Substitutions in a minibinder against a Microviridae nonstructural protein

Target, a nonstructural protein from Microviridae sp. (possibly a single domain): MKHQVLSVYDSKAKAFAQPFFTANREIALRAFAAAVNDRELLVGKFPQDYTLYLLGEFDDELGGINMLPQPENLGLAANFKTE

Starting binder, 74 residues: MKMEEIIKELKRLVKNSMISAQIQILAYEEEMKALREEGASPEELEKAMRQFLARMRFYYANNPEVLKVLDQGQ

Here is the predicted structure of the unmutated complex.
Amino acid sequence: MKHQVLSVYDSKAKAFAQPFFTANREIALRAFAAAVNDRELLVGKFPQDYTLYLLGEFDDELGGINMLPQPENLGLAANFKTE
Amino acid sequence: MKMEEIIKELKRLVKNSMISAQIQILAYEEEMKALREEGASPEELEKAMRQFLARMRFYYANNPEVLKVLDQGQ
């Protein structure tokens, strides 16, 4: 199975968080949207500071990591808010 | 302990913690919804659950309180 490898960039810390994994991009987008719309979570409290990135894929059968040439910007957390 | 109760307790314990762990919990919930809607086998559901628990143990290797909750999913 190929897992998507993602991270959140924190513009205040100027650093990417530890990676997390999802089965596909749609799950990553739904999970991030849920996090952004939860006022108790950091990305929901400060959505202007966090950006979701796709980094690559991890194959759990072959043990291979295929990194993108550069991180793919999937959107600023503020863009996922439902007001 | 059932996974629903484990997820509830994990959310409480990590809400002011690592962003990646918070999102990983939400991603697990979305993945399980998708797998159930697709009619995934019990083995596929268990594999997804075991992978999630392993990822959380990696994030919280030095946190006994979180590890205690994760151990109840074994």

Every structure and binding outcome described here was computed, not measured.

1. Gln24Met/Arg55Ile. Binder Gln24 lay against target Phe20 and hydrogen-bonded to the Phe21 backbone, while binder Arg55 hydrogen-bonded to target His3 and rested on Phe21. Applied to this binder, the pair was predicted to be highly detrimental to binding. Met24 kept only the Phe20 contact, and Ile55 had no stable partner. Losing the hydrogen bonds probably mattered, though the cost could not be divided between the substitutions.

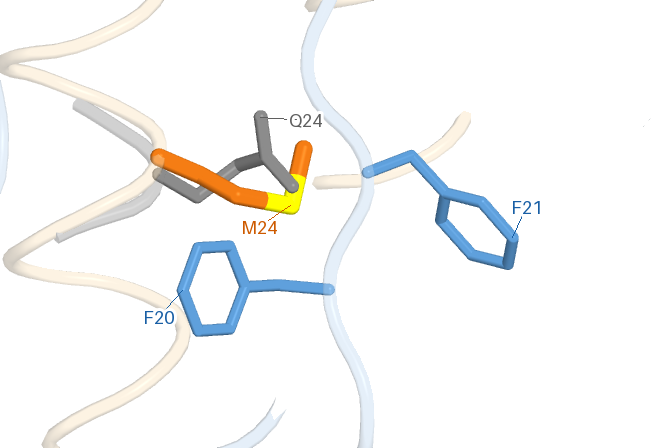
Gln24Met beside target Phe20 and Phe21, with the old side chain gray, the new one orange and target residues blue. Each close-up shows one of several predicted models, with close polar atoms joined by dashes; a bond that most other predictions lack is treated as absent in the text.

2. Ala27Val/Glu31Met. Binder Ala27 grazed target Phe21, Thr22, Ile27 and Ala31, and binder Glu31 lay against target Ala23 and Ile27. Predicted binding fell far below that of the working design. Val27 pressed against target Phe20, Thr22 and Ala31, Met31 only brushed Ile27, and binder Lys47 and Gln51 lost their bonds to target Asp60. The bulkier valine may have shifted the binder, but it was not tried alone.

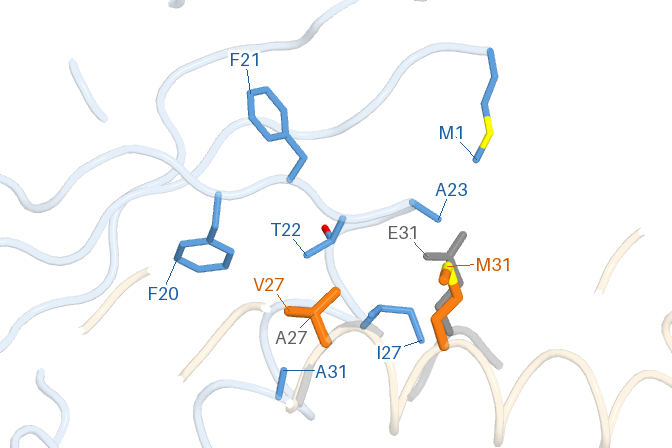
Ala27Val/Glu31Met among target Phe20, Phe21, Thr22, Ala23, Ile27 and Ala31.

3. Lys15Tyr/Arg55Leu. Binder Lys15, in a loop, formed a salt bridge with target Glu40, and Arg55 engaged target His3 and Phe21. If tested, this mutant would be expected to trail the working design by a wide margin. Tyr15 lay against Glu40 and hydrogen-bonded to its side chain and backbone, while Leu55 kept Phe21 but lost His3. The new bonds apparently could not make up for what the two basic residues had supplied.

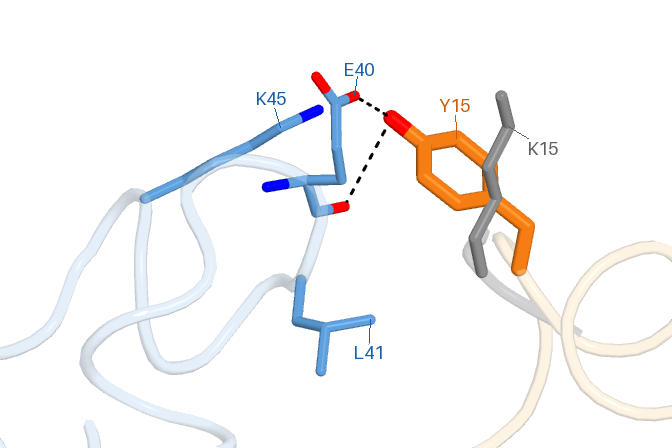
Lys15Tyr near target Glu40, Leu41 and Lys45.

4. Lys47Arg/Arg55Tyr. In the binder's third helix, Lys47 paired with target Asp60, and Arg55 contacted target His3 and Phe21. The mutant was predicted to bind less tightly than the working design. Arg47 found no lasting partner despite keeping the charge, and Tyr55 met only Phe21. Either the lost salt bridge or the lost hydrogen bond could have been responsible.

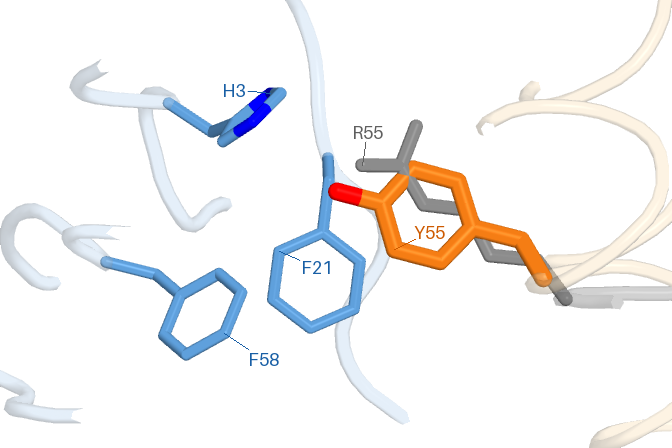
Arg55Tyr near target His3, Phe21 and Phe58.

5. Arg55Leu. This time the binder arginine that bridged target His3 and Phe21 was replaced alone. The substitution hindered predicted binding. Leu55 still rested on Phe21 but could not hydrogen-bond to His3, suggesting that arginine's polar tip mattered beyond its greasy stem. The drop was smaller than in mutant 3, so Lys15Tyr had probably added a cost of its own.

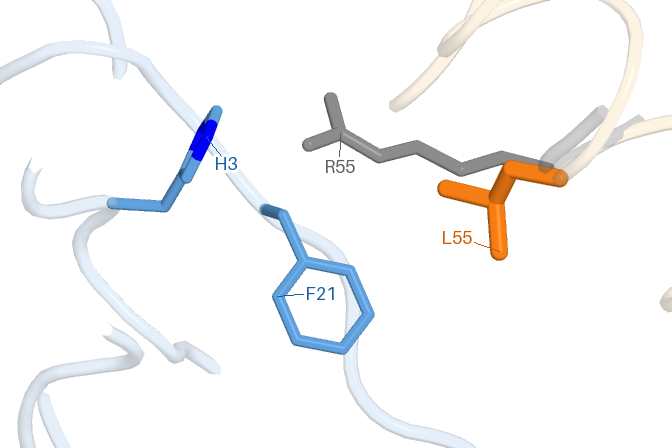
Arg55Leu beside target His3 and Phe21.

6. Gln24Arg. Gln24, in the binder's second helix, touched target Phe20 and the backbone of Phe21, both in a strand. With this substitution, the binder was expected to hold the target much more loosely. Arg24 hydrogen-bonded instead to target Gln18 and the Pro19 backbone. Binder Glu37 gained a salt bridge to target Arg30, but contacts with target Leu42, Ala23 and Asp60 were lost. Glutamine's amide seemed to fit the strand in a way the longer arginine could not, and methionine had also missed that backbone bond.

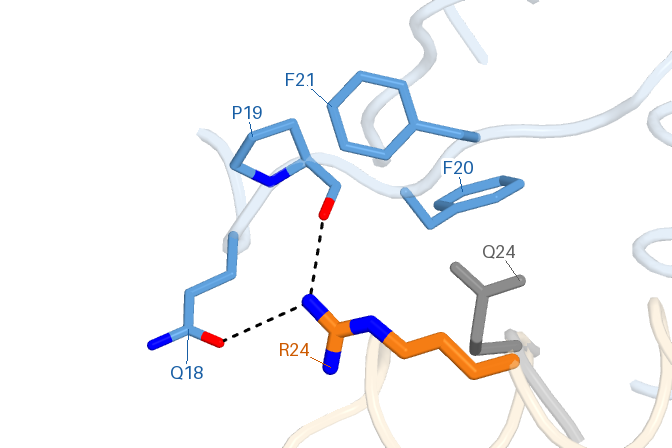
Gln24Arg beside target Gln18, Pro19, Phe20 and Phe21.

7. Ala34Asp/Lys68Ala. Neither binder residue, in the second and fourth helices respectively, had a persistent target contact. The pair was predicted to be beneficial for binding, and this mutant became the working design. Asp34 formed a salt bridge with target Arg30, as did binder Glu30, which also settled against target Ile27. Ala68 made no contact. Acidic groups around the target arginine were the likeliest explanation, although neither substitution was isolated.

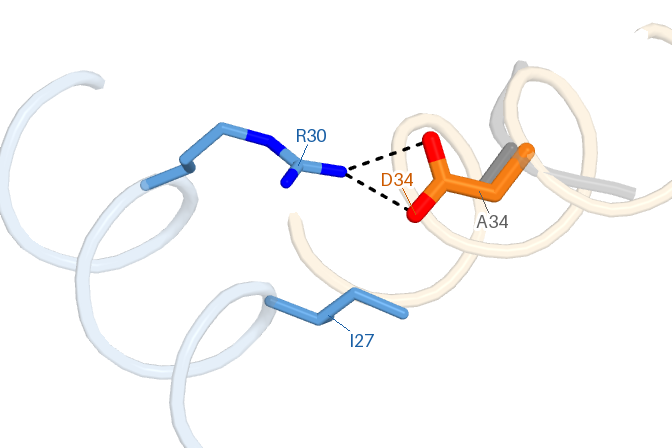
Ala34Asp near target Ile27 and Arg30.

8. Leu26Tyr. Binder Leu26 covered Ala31, Ala34 and Ala35 on a target helix. Computed binding stayed about level with the working design, which was retained. Tyr26 covered the same alanines and added a hydrogen bond to target Asp38, but binder Ile19 lost target Leu42 and binder Gln24 lost Phe20. The gain and the losses may have cancelled.

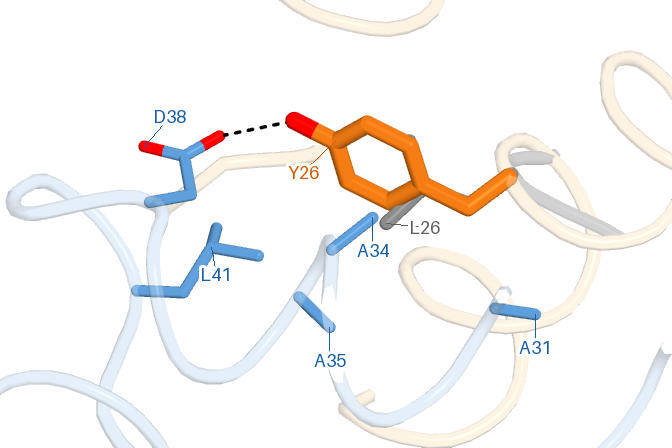
Leu26Tyr over target Ala31, Ala34 and Ala35, with Asp38 and Leu41.

9. Lys15Leu/Leu26Ala. Binder Lys15 paired with target Glu40, and Leu26 spanned the target's alanine patch. In a test, this mutant would be expected to finish far behind the working design. Leu15 touched Glu40 without a charge to offer, and Ala26 reached only target Ala31. Both the missing salt bridge and the reduced hydrophobic cover plausibly contributed.

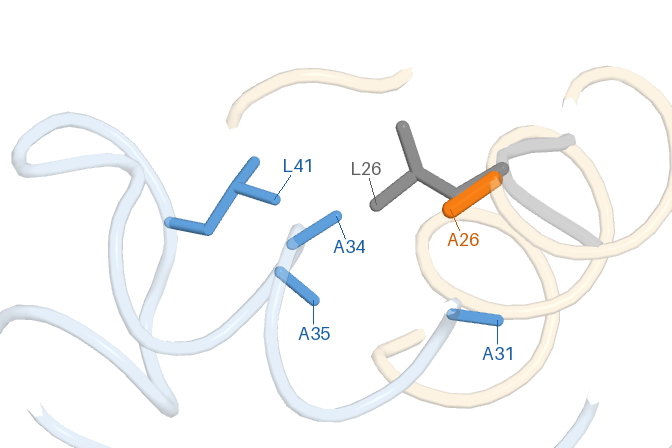
Leu26Ala near target Ala31, Ala34, Ala35 and Leu41.

10. Ser17Trp. Ser17, in a binder loop, made only glancing contact with target Leu42. The mutant was predicted to bind much less tightly than the working design. Trp17 made no consistent target contact, and the contacts did not explain the drop. The large ring may have disturbed the loop leading into the second helix.

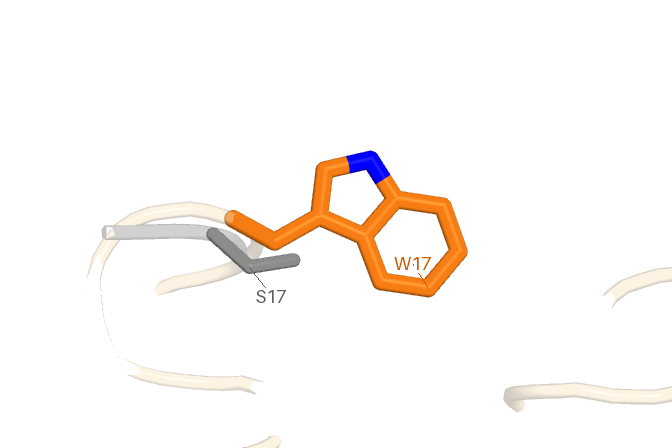
Ser17Trp, with no target residue close enough to be drawn.

11. Ile23Leu/Leu26Trp. Binder Ile23 nestled against target Phe20, Ala31 and Phe32, and Leu26 lay over the alanine patch. Together the substitutions greatly hindered modelled binding. Leu23 kept the phenylalanines but lost Ala31, while Trp26 kept target Ala31 and Ala34 and traded Ala35 for Leu41. Both positions stayed hydrophobic, so a poorer shape fit at one or both was the likely problem.

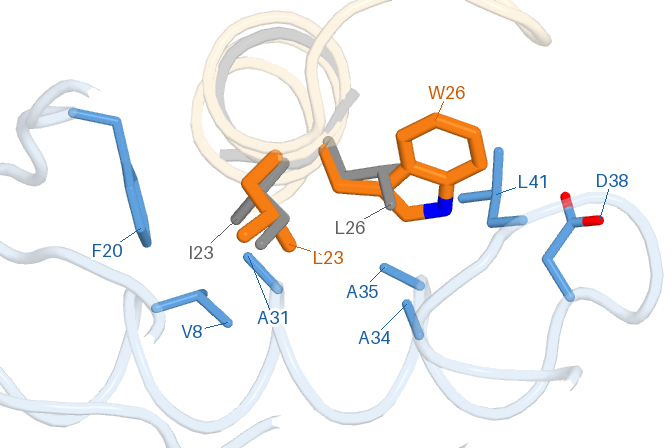
Ile23Leu/Leu26Trp among target Val8, Phe20, Ala31, Ala34, Ala35 and Leu41.

12. Asn63Asp. Asn63 sat in a binder loop with no regular target partner. After the substitution, the binder was expected to bind about as before, and the working design was kept. Asp63 also stayed clear of the target, so the added charge presumably had nothing to act on.

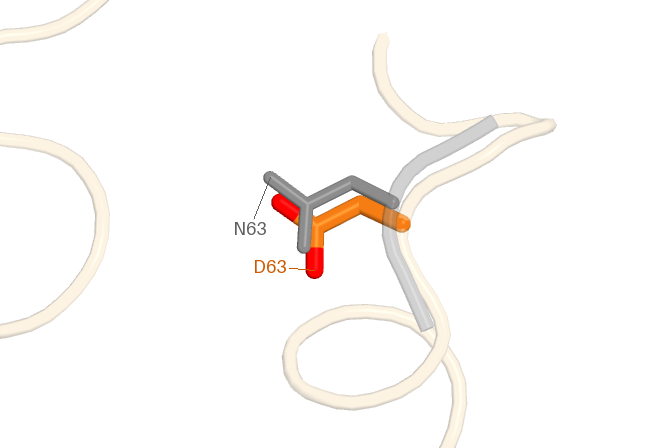
Asn63Asp, with no target residue near enough to show.

13. Glu31Asp/Tyr59Phe. Binder Glu31 touched target Ala23 and Ile27, while binder Tyr59 lay against target Gln18 and hydrogen-bonded to the Pro19 backbone. The pair was predicted to be detrimental to binding. The shorter Asp31 kept only Ile27. Phe59, lacking the hydroxyl, kept only Gln18, which binder Met18 no longer touched. Either trimmed side chain could have accounted for the decline.

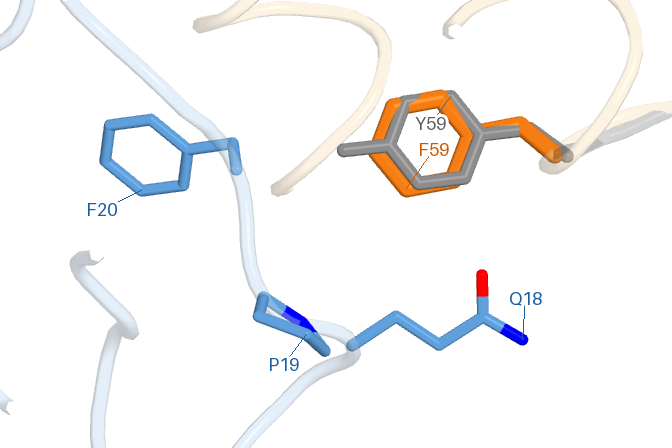
Tyr59Phe beside target Gln18, Pro19 and Phe20.

14. Ser20Ala/Ile23Val. Binder Ser20 touched target Gln18 and Phe20 and hydrogen-bonded to the Gln18 backbone, and Ile23 met target Phe20, Ala31 and Phe32. Predicted binding was roughly flat, leaving the working design in place. Ala20 kept only its packing against Gln18, and Val23 gave up Phe32. The serine's hydrogen bond thus looked dispensable, and valine, β-branched like isoleucine, may have preserved enough of the fit.

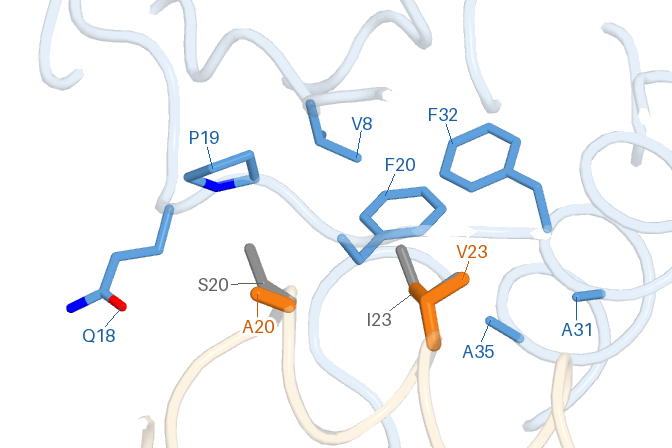
Ser20Ala/Ile23Val near target Gln18, Phe20, Ala31 and Phe32.

15. Gln22Leu. Gln22, in the binder's second helix, rested against Leu41 in a target loop. If tested, the mutant would be expected to come out behind the working design. Leu22 still met Leu41, and binder Lys15 now did too, but binder Ile19 lost target Leu42. A greasier side chain here may have unsettled the neighbouring packing.

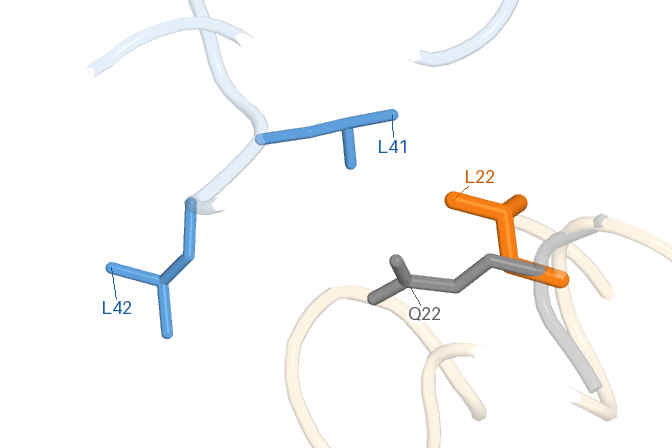
Gln22Leu beside target Leu41 and Leu42.

16. Lys15Asn/Arg55Glu. Binder Lys15 paired with target Glu40, and Arg55 engaged target His3 and Phe21. The mutant was predicted to bind far less tightly than the working design. Asn15 had no stable partner, Glu55 only skimmed Phe21, and binder Gln51 lost its hydrogen bond to target Asp60. Binder Asn16 picked up target Leu42 and the Glu40 backbone, apparently too little to replace the basic residues' interactions.

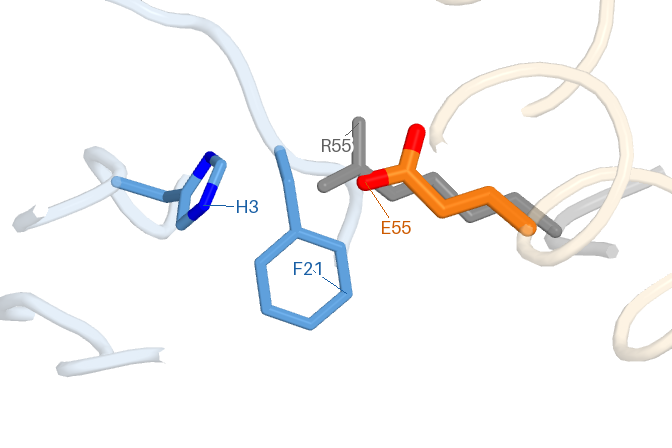
Arg55Glu near target His3 and Phe21.

17. Gln22Glu. The binder glutamine lying against target Leu41 was replaced by an acid of similar shape. The substitution helped predicted binding and was carried forward. Glu22 scarcely reached Leu41, binder Asn16 gained a hydrogen bond to the target Glu40 backbone, and binder Glu30 lost target Ile27. These shifts did not clearly explain the gain, but together with Gln22Leu they suggested that packing against Leu41 was not what this position needed.

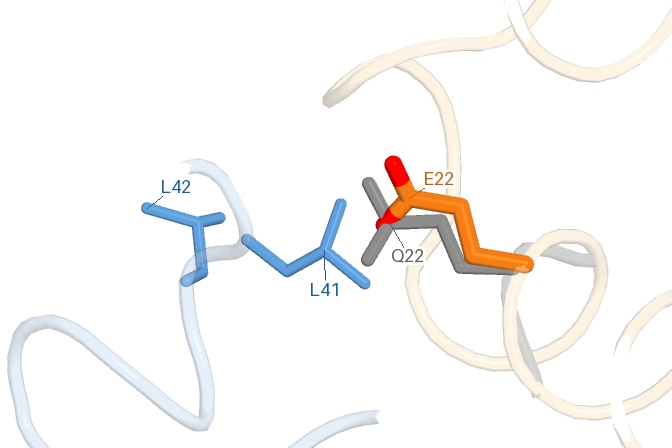
Gln22Glu beside target Leu41 and Leu42.

The best design carried Gln22Glu/Ala34Asp/Lys68Ala. It had a confidently modelled interface and was predicted to bind better than the starting binder.

Final binder: MKMEEIIKELKRLVKNSMISAEIQILAYEEEMKDLREEGASPEELEKAMRQFLARMRFYYANNPEVLAVLDQGQ

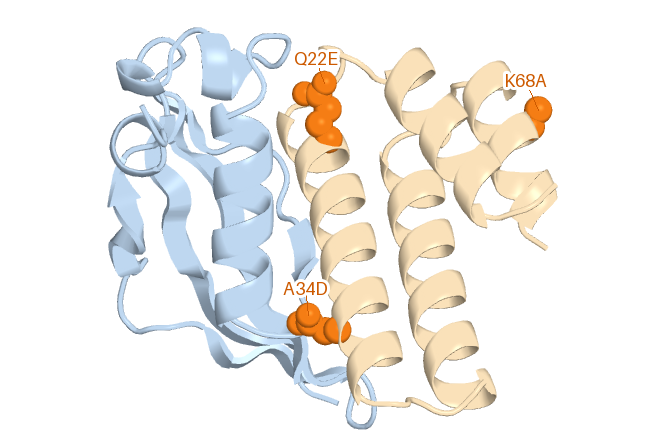
The final complex, with the target pale blue, the binder pale orange and side chains that differ from the start as orange spheres.

Against this target, the predictions favored a hydrophobic core on the binder's second helix. Ile19, never varied, met target Val8, Leu42, Val43 and Tyr50. Isoleucine or valine at position 23 lay against target Phe20, and leucine or tyrosine at 26 covered target Ala31, Ala34 and Ala35.

Around that core they favored specific polar partners: binder Gln24 for the target Phe21 backbone, Arg55 for His3 and Phe21, Lys15 for Glu40, and the acids Glu30 and Asp34 for Arg30. Glutamate was preferred at binder position 22. With support only from paired substitutions, they also favored keeping binder Ala27, Glu31, Lys47 for target Asp60 and Tyr59 for the target Pro19 backbone. Binder positions 20 and 63 tolerated small changes.

The predictions argued against tryptophan at binder position 17, leucine at 22, arginine at 24 and replacing Lys15 or Arg55. New hydrogen bonds or hydrophobic contacts generally brought no computed gain when established interactions were given up for them.